# Designing a minibinder against a DUF1569 protein

The target is a DUF1569 domain-containing protein from Planctomycetota, or possibly one domain of it. Its binding site is a largely hydrophobic helical stretch with neighbouring loops.

Target sequence: MAAQSKQKSNQQKPRQRELKFESIDEIATEVERLAAIPVETAGEFSYGQILEHLSRVLDVVAGQMPGPTVGLPMRMLARLIRPILLRKMSPGFKLPAGAQAILWPETEVDTQAGLSHFREAIDRFQNADTLPPHPFFGPMTRAKHEQLQCRHCELHLSLVHPAA

The starting binder has 77 residues, with an arginine-rich tail followed by two helices: MPPFRPRRRRRRRRRRRRRRRRPSAEEEAEEALEFANQIIRALRELSRDDGDDEVRRILRRLRRIVRGIERALRRMR

Predicted complex (target, then binder):
């Protein structure tokens, strides 16, 4: 009797690729690779929308775009869990409604428009002389900022799959 | 969901989402409680699988923060 595959239904959890970034440059390389091929996304957002989201987050942390106003209780919680988030970000956390409205596009975004914004946002982030306090996590070193962006990009880009 | 079938495209010319006034301290506390409960659920799953002492310490501190927020909400109400 042959053993059955352990494959489980993916309906409860979107399929994520294994993806680990060690640097901002690795993120940029993967973004460009995915933009050069047909892709599908496992979650509710298109690749263009994901790129726009990542770009807005980069612009906020680089001080190029106003971020959400975050109340003290939420800032306390965010700083408490920051060490865990620096190791791994999990899907399923929901942003507060005000932050979601700022950080996610409300409409479809063309992949090339999202890619153009992402290229500019990465450049501004990498060339910023100083980085302001993070809206949720407060002041951090550049190394911690970069580590957090790696985890955040892993969370979203792992949902983007090359199409057959 | 065909919500924009009036002859005019008023629904499509929907005003930009009106900026909400700043949240009250009560609304901020309620938001933080909802987020804290999501974090607690996620960390409990990690603790079951890993037994990480850091996760356990964070859970204890998180529960204290939650109790403090709950007390503050009772005083506001």
């Amino acid at each position: 009797m042959a053993a059955q595959s352990k494959q489980k239904s993916n309906q409860q959890k979107p399929r994520q690729r294994e993806l680990k970034f060690e640097s901002i440059d690795e993120i940029a390389t993967e973004v460009e690779r995915l933009a050069a091929i047909p892709v599908e996304t496992a979650g509710e957002f298109s690749y263009g929308q994901i790129l726009e989201h990542l770009s807005r987050v980069l612009d906020v942390v680089a001080g190029q775009m106003p971020g959400p106003t975050v109340g003290l209780p939420m800032r306390m919680l965010a700083r408490l869990i920051r060490p865990i988030l620096l190791r791994k970000m999990s899907p399923g956390f929901k942003l507060p409604a005000g932050a979601q409205a700022i950080l996610w596009p409300e409409t479809e975004v063309d992949t090339q428009a999202g890619l153009s914004h992402f290229r500019e946002a990465i450049d501004r982030f990498q060339n910023a002389d100083t980085l302001p306090p993070h809206p949720f996590f407060g002041p951090m070193t550049r190394a911690k900022h970069e580590q957090l962006q790696c985890r955040h990009c892993e969370l979203h880009l792992s949902l983007v799959h090359p199409a057959a | 969901m065909p919500p924009f079938r009036p002859r005019r495209r008023r629904r499509r010319r929907r005003r930009r989402r009106r900026r909400r006034r700043r949240p009250s301290a009560e609304e901020e506390a309620e938001e933080a409680l909802e987020f804290a409960n999501q974090i607690i659920r996620a960390l409990r799953e990690l603790s079951r699988d890993d037994g990480d002492d850091e996760v356990r310490r964070i859970l204890r501190r998180l529960r204290r923060i939650v109790r403090g927020i709950e007390r503050a909400l009772r005083r506001m109400r």

Nothing here is measured; every structure and effect is predicted. Each round makes replacements in the binder and compares the result with the reference, the best design so far.

## The tail and the helical faces

Is the P6→G variant predicted to be a stronger binder than the starting design, or a weaker one? Neither; it is about equivalent. Proline is rigid and glycine flexible, but neither keeps hold of the target from this tail position.

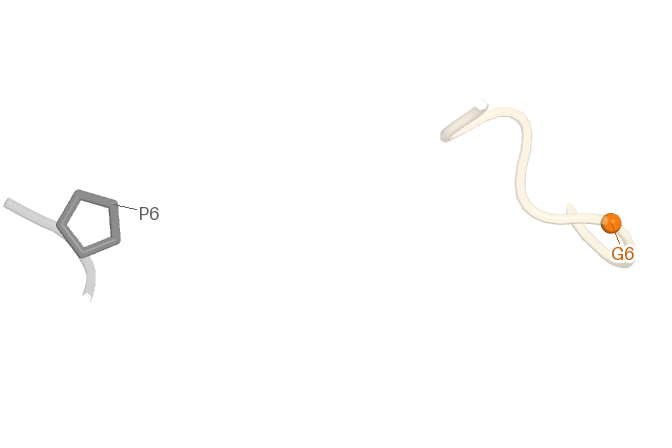
P6→G, with the old binder overlaid on the new pose and no target residue near enough to draw; close-ups show old side chains in gray, new ones in orange and target residues in blue. These views use one predicted model apiece and draw its polar contacts as dashes; only those that persist from model to model count as bonds in the text.

Does E28→Q/R61→K raise predicted affinity? No, it is essentially unchanged. In the first helix, E28 grazes the target's G71, and glutamine extends that light touch to L72 and P73. In the second, lysine lies against the target's L80 as arginine does, each offering a long hydrocarbon stem.

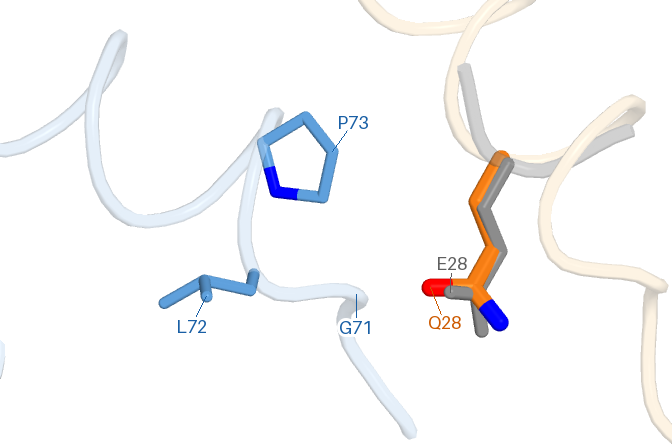
E28→Q beside the target's G71, L72 and P73.

Where does R17→K/A42→L/I58→G land in predicted binding? Far below the reference. Tail position 17 stays off the target, and L42 adds the target's S90 to alanine's contact with F93. G58, however, gives up isoleucine's hold on the target's L80 and I84. Losing that hydrophobic contact, with glycine also loosening the helix, is a likely cause, though it is not tested alone.

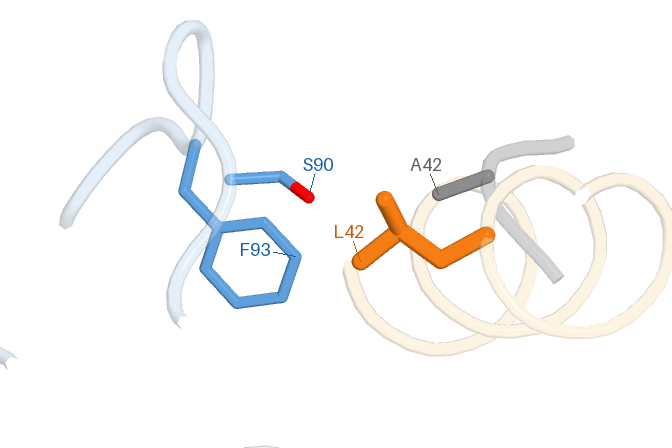
A42→L with the target's S90 and F93.

Is M1→E/P3→F/F35→N expected to weaken or strengthen binding? It strengthens it, and this variant becomes the reference. Position 1 stays clear, while F3 brings the tail against the target's P91. In the first helix, F35 meets the target's M74, L77 and F93; the smaller N35 keeps only M74.

The binder resettles: its Q38 lets go of the target's F93 and K94, while its A42, L43 and V55 gain the target's G92, F93 and I84, respectively. The new seating may explain the gain, but no single replacement can claim it.

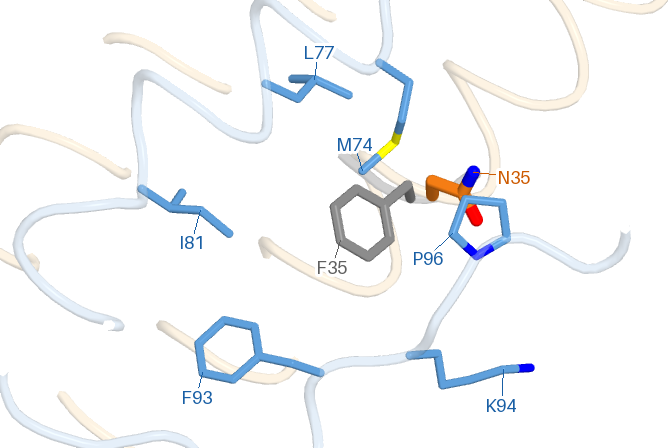
F35→N among the target's M74, L77, I81, F93, K94 and P96.

Would F3→R/V55→G make predicted binding worse or better? Worse. R3 loses the contact with the target's P91, and G55, in the second helix, only skims the I84 that valine rests against. The binder also moves, and either lost hydrophobic contact could contribute.

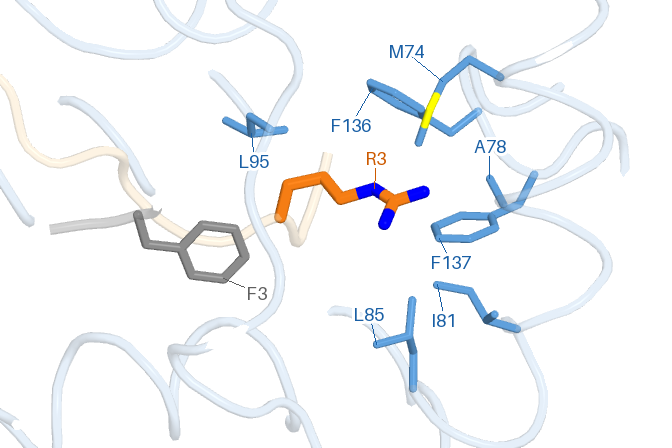
F3→R, with the old binder overlaid on the new pose, and the target's M74, A78, I81, L85, L95, F136 and F137.

Would P6→G, tried on the current reference, be expected to bind less well? No, about as well. The binder shifts, but position 6 again has no lasting partner with either residue.

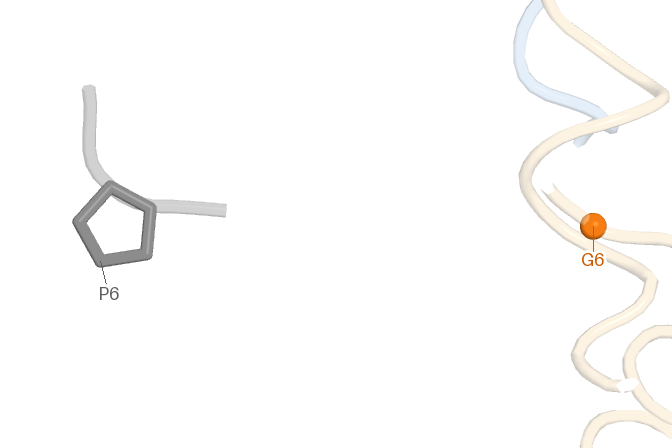
P6→G, with the old binder overlaid on the new pose and no target residue in drawing range.

## The second helix

Is V55→I predicted to make a stronger binder or a weaker one? A stronger one, and it is carried forward. Both side chains meet the target's I84, and the binder adjusts its position. Isoleucine's extra carbon may fill that hydrophobic junction better, which would also fit the decline when glycine sits here.

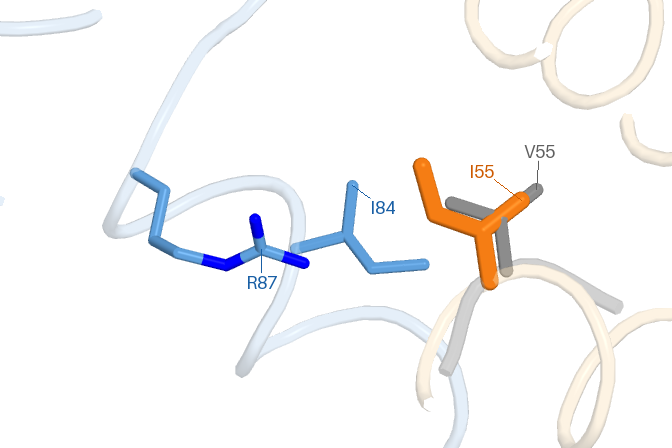
V55→I near the target's I84 and R87.

Does R61→K/I65→F increase predicted affinity? Yes, and both replacements join the reference. K61 keeps arginine's contact with the target's L80. I65 by now only brushes L80, whereas F65 spreads across the target's P73, M76, L77 and L80. A broad ring suits this nonpolar patch and is the likelier contributor, since R61→K appears earlier in a neutral pair.

As the binder moves, its E31 gains the target's P96 and a hydrogen bond to the A97 backbone. Its I39 takes over the target's F93 from A42 and L43, and A42 also leaves the target's G92.

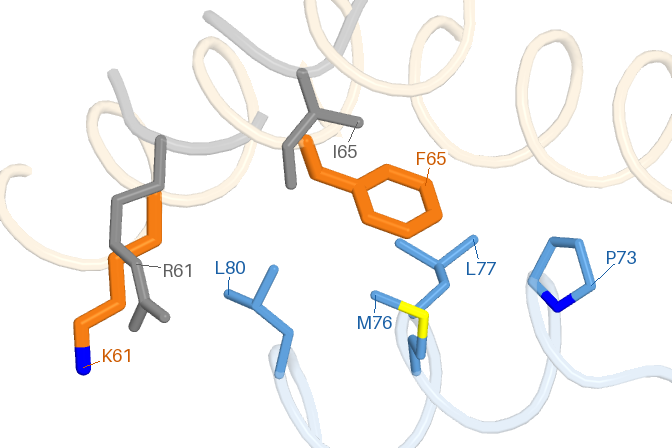
I65→F and R61→K with the target's P73, M76, L77 and L80.

## The site around the target's P73 and P96

Where does F3→H/E28→L/R48→S fall in predicted binding? On par with the reference. F3 has already drifted off the target, and neither H3 nor either residue at 48 engages it. L28 sits more firmly than glutamate against the target's G71 and P73. With the binder displaced, its E31 gains the target's M74 but loses the A97 hydrogen bond, so the changes may cancel.

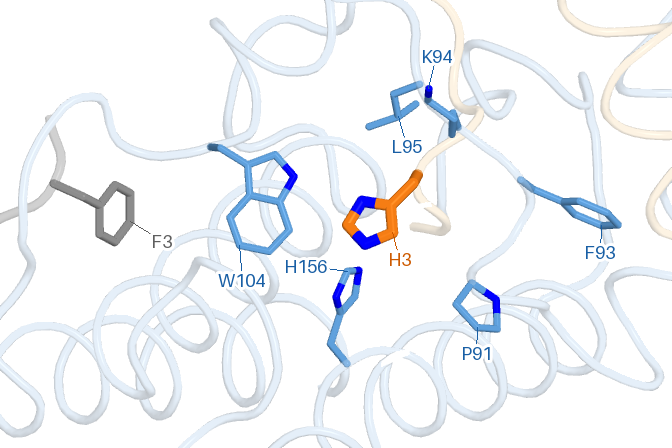
F3→H, with the old binder overlaid on the new pose, and the target's P91, F93, K94, L95, W104 and H156.

Does N35→E/A36→W weaken or strengthen modelled binding? It weakens it greatly. Position 35 still meets the target's M74 and position 36 its L77, yet the binder adopts a different pose. Tryptophan may be too bulky for alanine's place, or glutamate's charge may be unwelcome beside nonpolar residues; this round cannot separate the two.

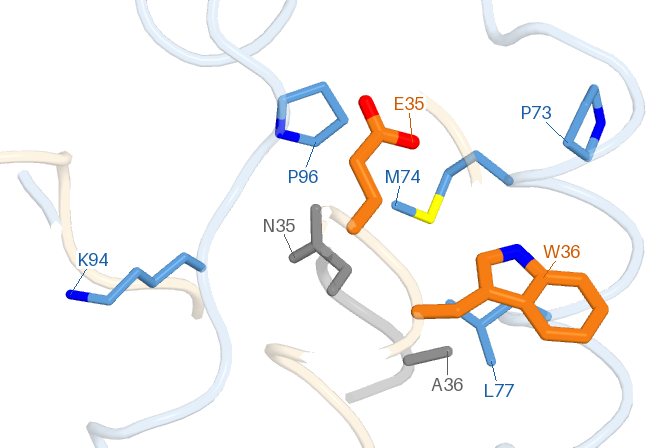
N35→E and A36→W with the target's P73, M74, L77, K94 and P96.

Would E31→L/F65→L make the binder worse or better in the prediction? Neither. L65 keeps the target's M76 and L77 but drops P73 and L80. L31 gives up the hydrogen bond to the target's A97 and adds M74, K94 and L95 alongside P96.

In the adjusted pose, the binder's N35 leaves the target's M74, its E28 hydrogen-bonds to the G71 backbone, and its E34 forms a salt bridge with K94. The gains plausibly offset the smaller side chain at 65.

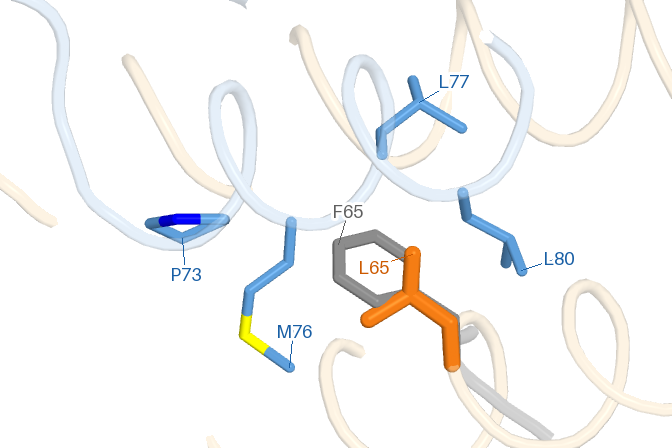
F65→L against the target's P73, M76, L77 and L80.

Is the E31→Q/F65→A variant expected to bind less well than the reference? Yes, far less well. Q31 loses the target's P96 and A97, and A65 loses the whole patch that phenylalanine covers. The binder's L62 also leaves the target's I81, while its A42 and L43 return to the loop around the target's F93. Here, apparently, too little makes up for the missing ring.

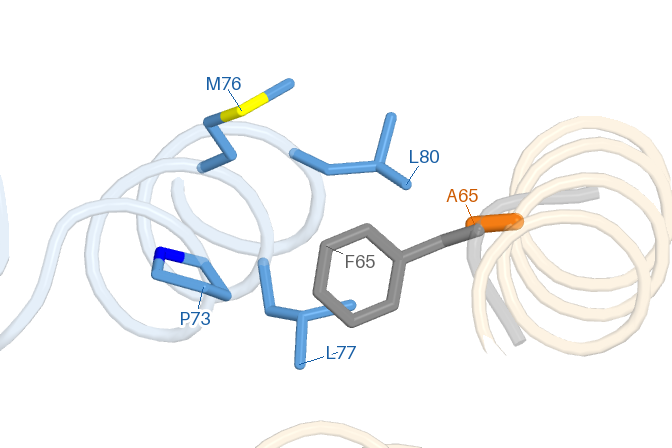
F65→A with the target's P73, M76, L77 and L80.

Does D52→E/E54→D/F65→I give a stronger or a weaker predicted binder? A weaker one. The binder's D52, between the helices, and nearby E54 both form salt bridges with the target's R87. D54 preserves its bridge, but the longer E52 makes only glancing contact.

I65 again just brushes the target's L80, and the first helix slips back: A42 and L43 regain the target's F93, while I39 loses it and E31 loses the target's P96 and A97. Both the broken bridge and the uncovered patch may matter.

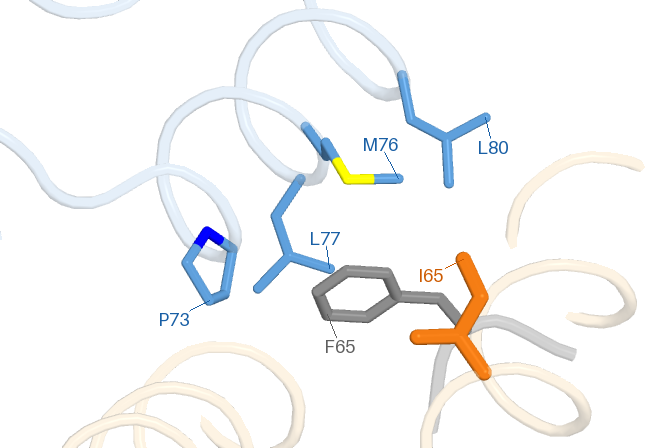
F65→I with the target's P73, M76, L77 and L80.

## Along the first helix

Does R48→H improve predicted affinity? No, it stays about level. The binder moves, but neither residue at this end of the helix holds the target, so the arginine seems dispensable.

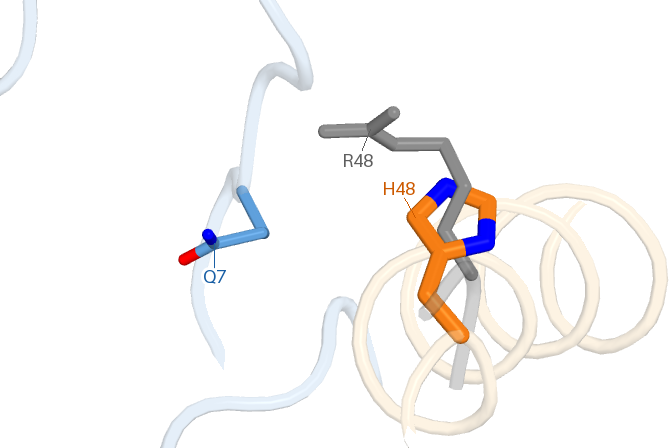
R48→H with the target's Q7.

Where does N35→M land in predicted binding? Level with the reference. Methionine exchanges asparagine's contact with the target's M74 for L77, F93 and K94, while the binder's E31 loses its hydrogen bond to the target's A97. More hydrophobic contact here brings no net benefit.

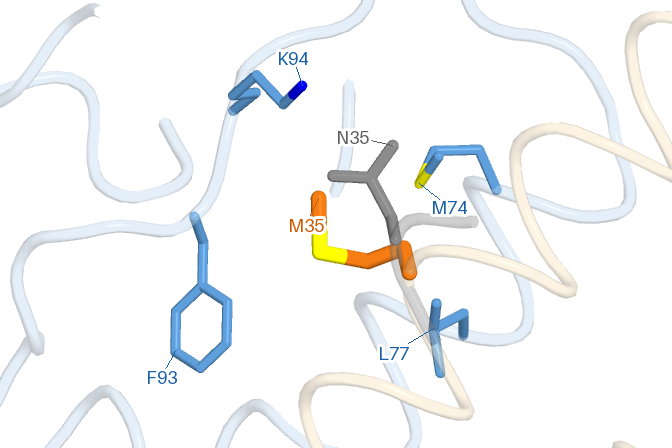
N35→M among the target's M74, L77, F93 and K94.

Is E31→W/L43→F/R48→H predicted to weaken or strengthen binding? It weakens it. W31 keeps the target's P96, adds M74, L95 and F136, and hydrogen-bonds to the backbone of K94 instead of A97. F43 presses on the target's I84 and S90, where leucine only grazes I84, and the binder's I58 gains the target's P83. H48 stays clear.

These richer contacts do not explain the decline. Since R48→H alone is neutral, suspicion falls on one or both large rings.

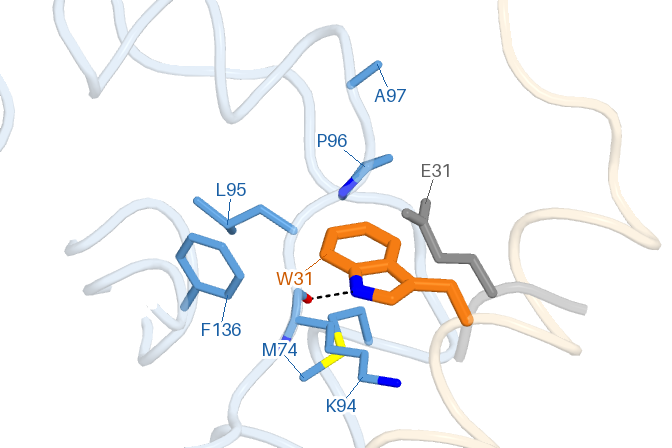
E31→W with the target's M74, K94, L95, P96, A97 and F136.

## What the target asks of a binder

The best design carries M1→E/P3→F/F35→N/V55→I/R61→K/I65→F. It is predicted to bind far better than the start, with a confidently modelled interface.

Its sequence is: EPFFRPRRRRRRRRRRRRRRRRPSAEEEAEEALENANQIIRALRELSRDDGDDEIRRILRKLRRFVRGIERALRRMR

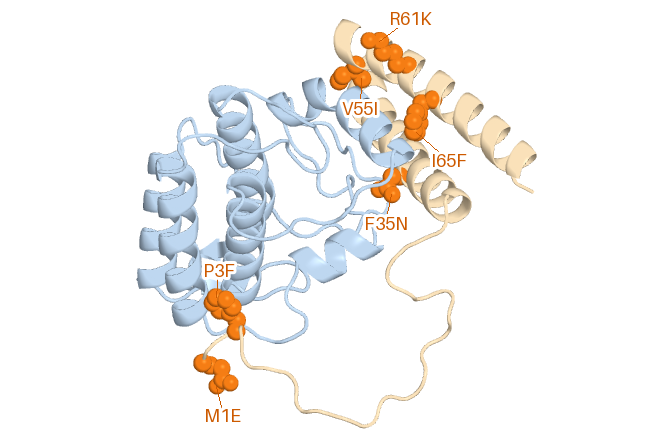
The final complex, with the target in pale blue, the binder in pale orange and side chains that differ from the start as orange spheres.

The predictions favor hydrophobic coverage of the target's helical stretch. In the binder, F65 spans the target's P73, M76, L77 and L80, supported by I39, I58, L62 and the stem of K61. Leucine at 65 keeps pace when paired with L31. Isoleucine is preferred to valine at 55, although it is not among the final model's main contacts.

On the binder's first helix, small A32 and A36 sit close to the target, and position 35 accepts asparagine or methionine. Polar contacts secure the edges: the binder's E31 reaches the target's A97 backbone, and its D52 and E54 pair with the target's R87.

The predictions disfavor variants with glycine at binder position 55 or 58, alanine or isoleucine at 65, E35 with W36, or W31 with F43, though all of these come from combined replacements. Positions 6 and 48 make little difference, and extra contacts alone do not ensure better predicted binding.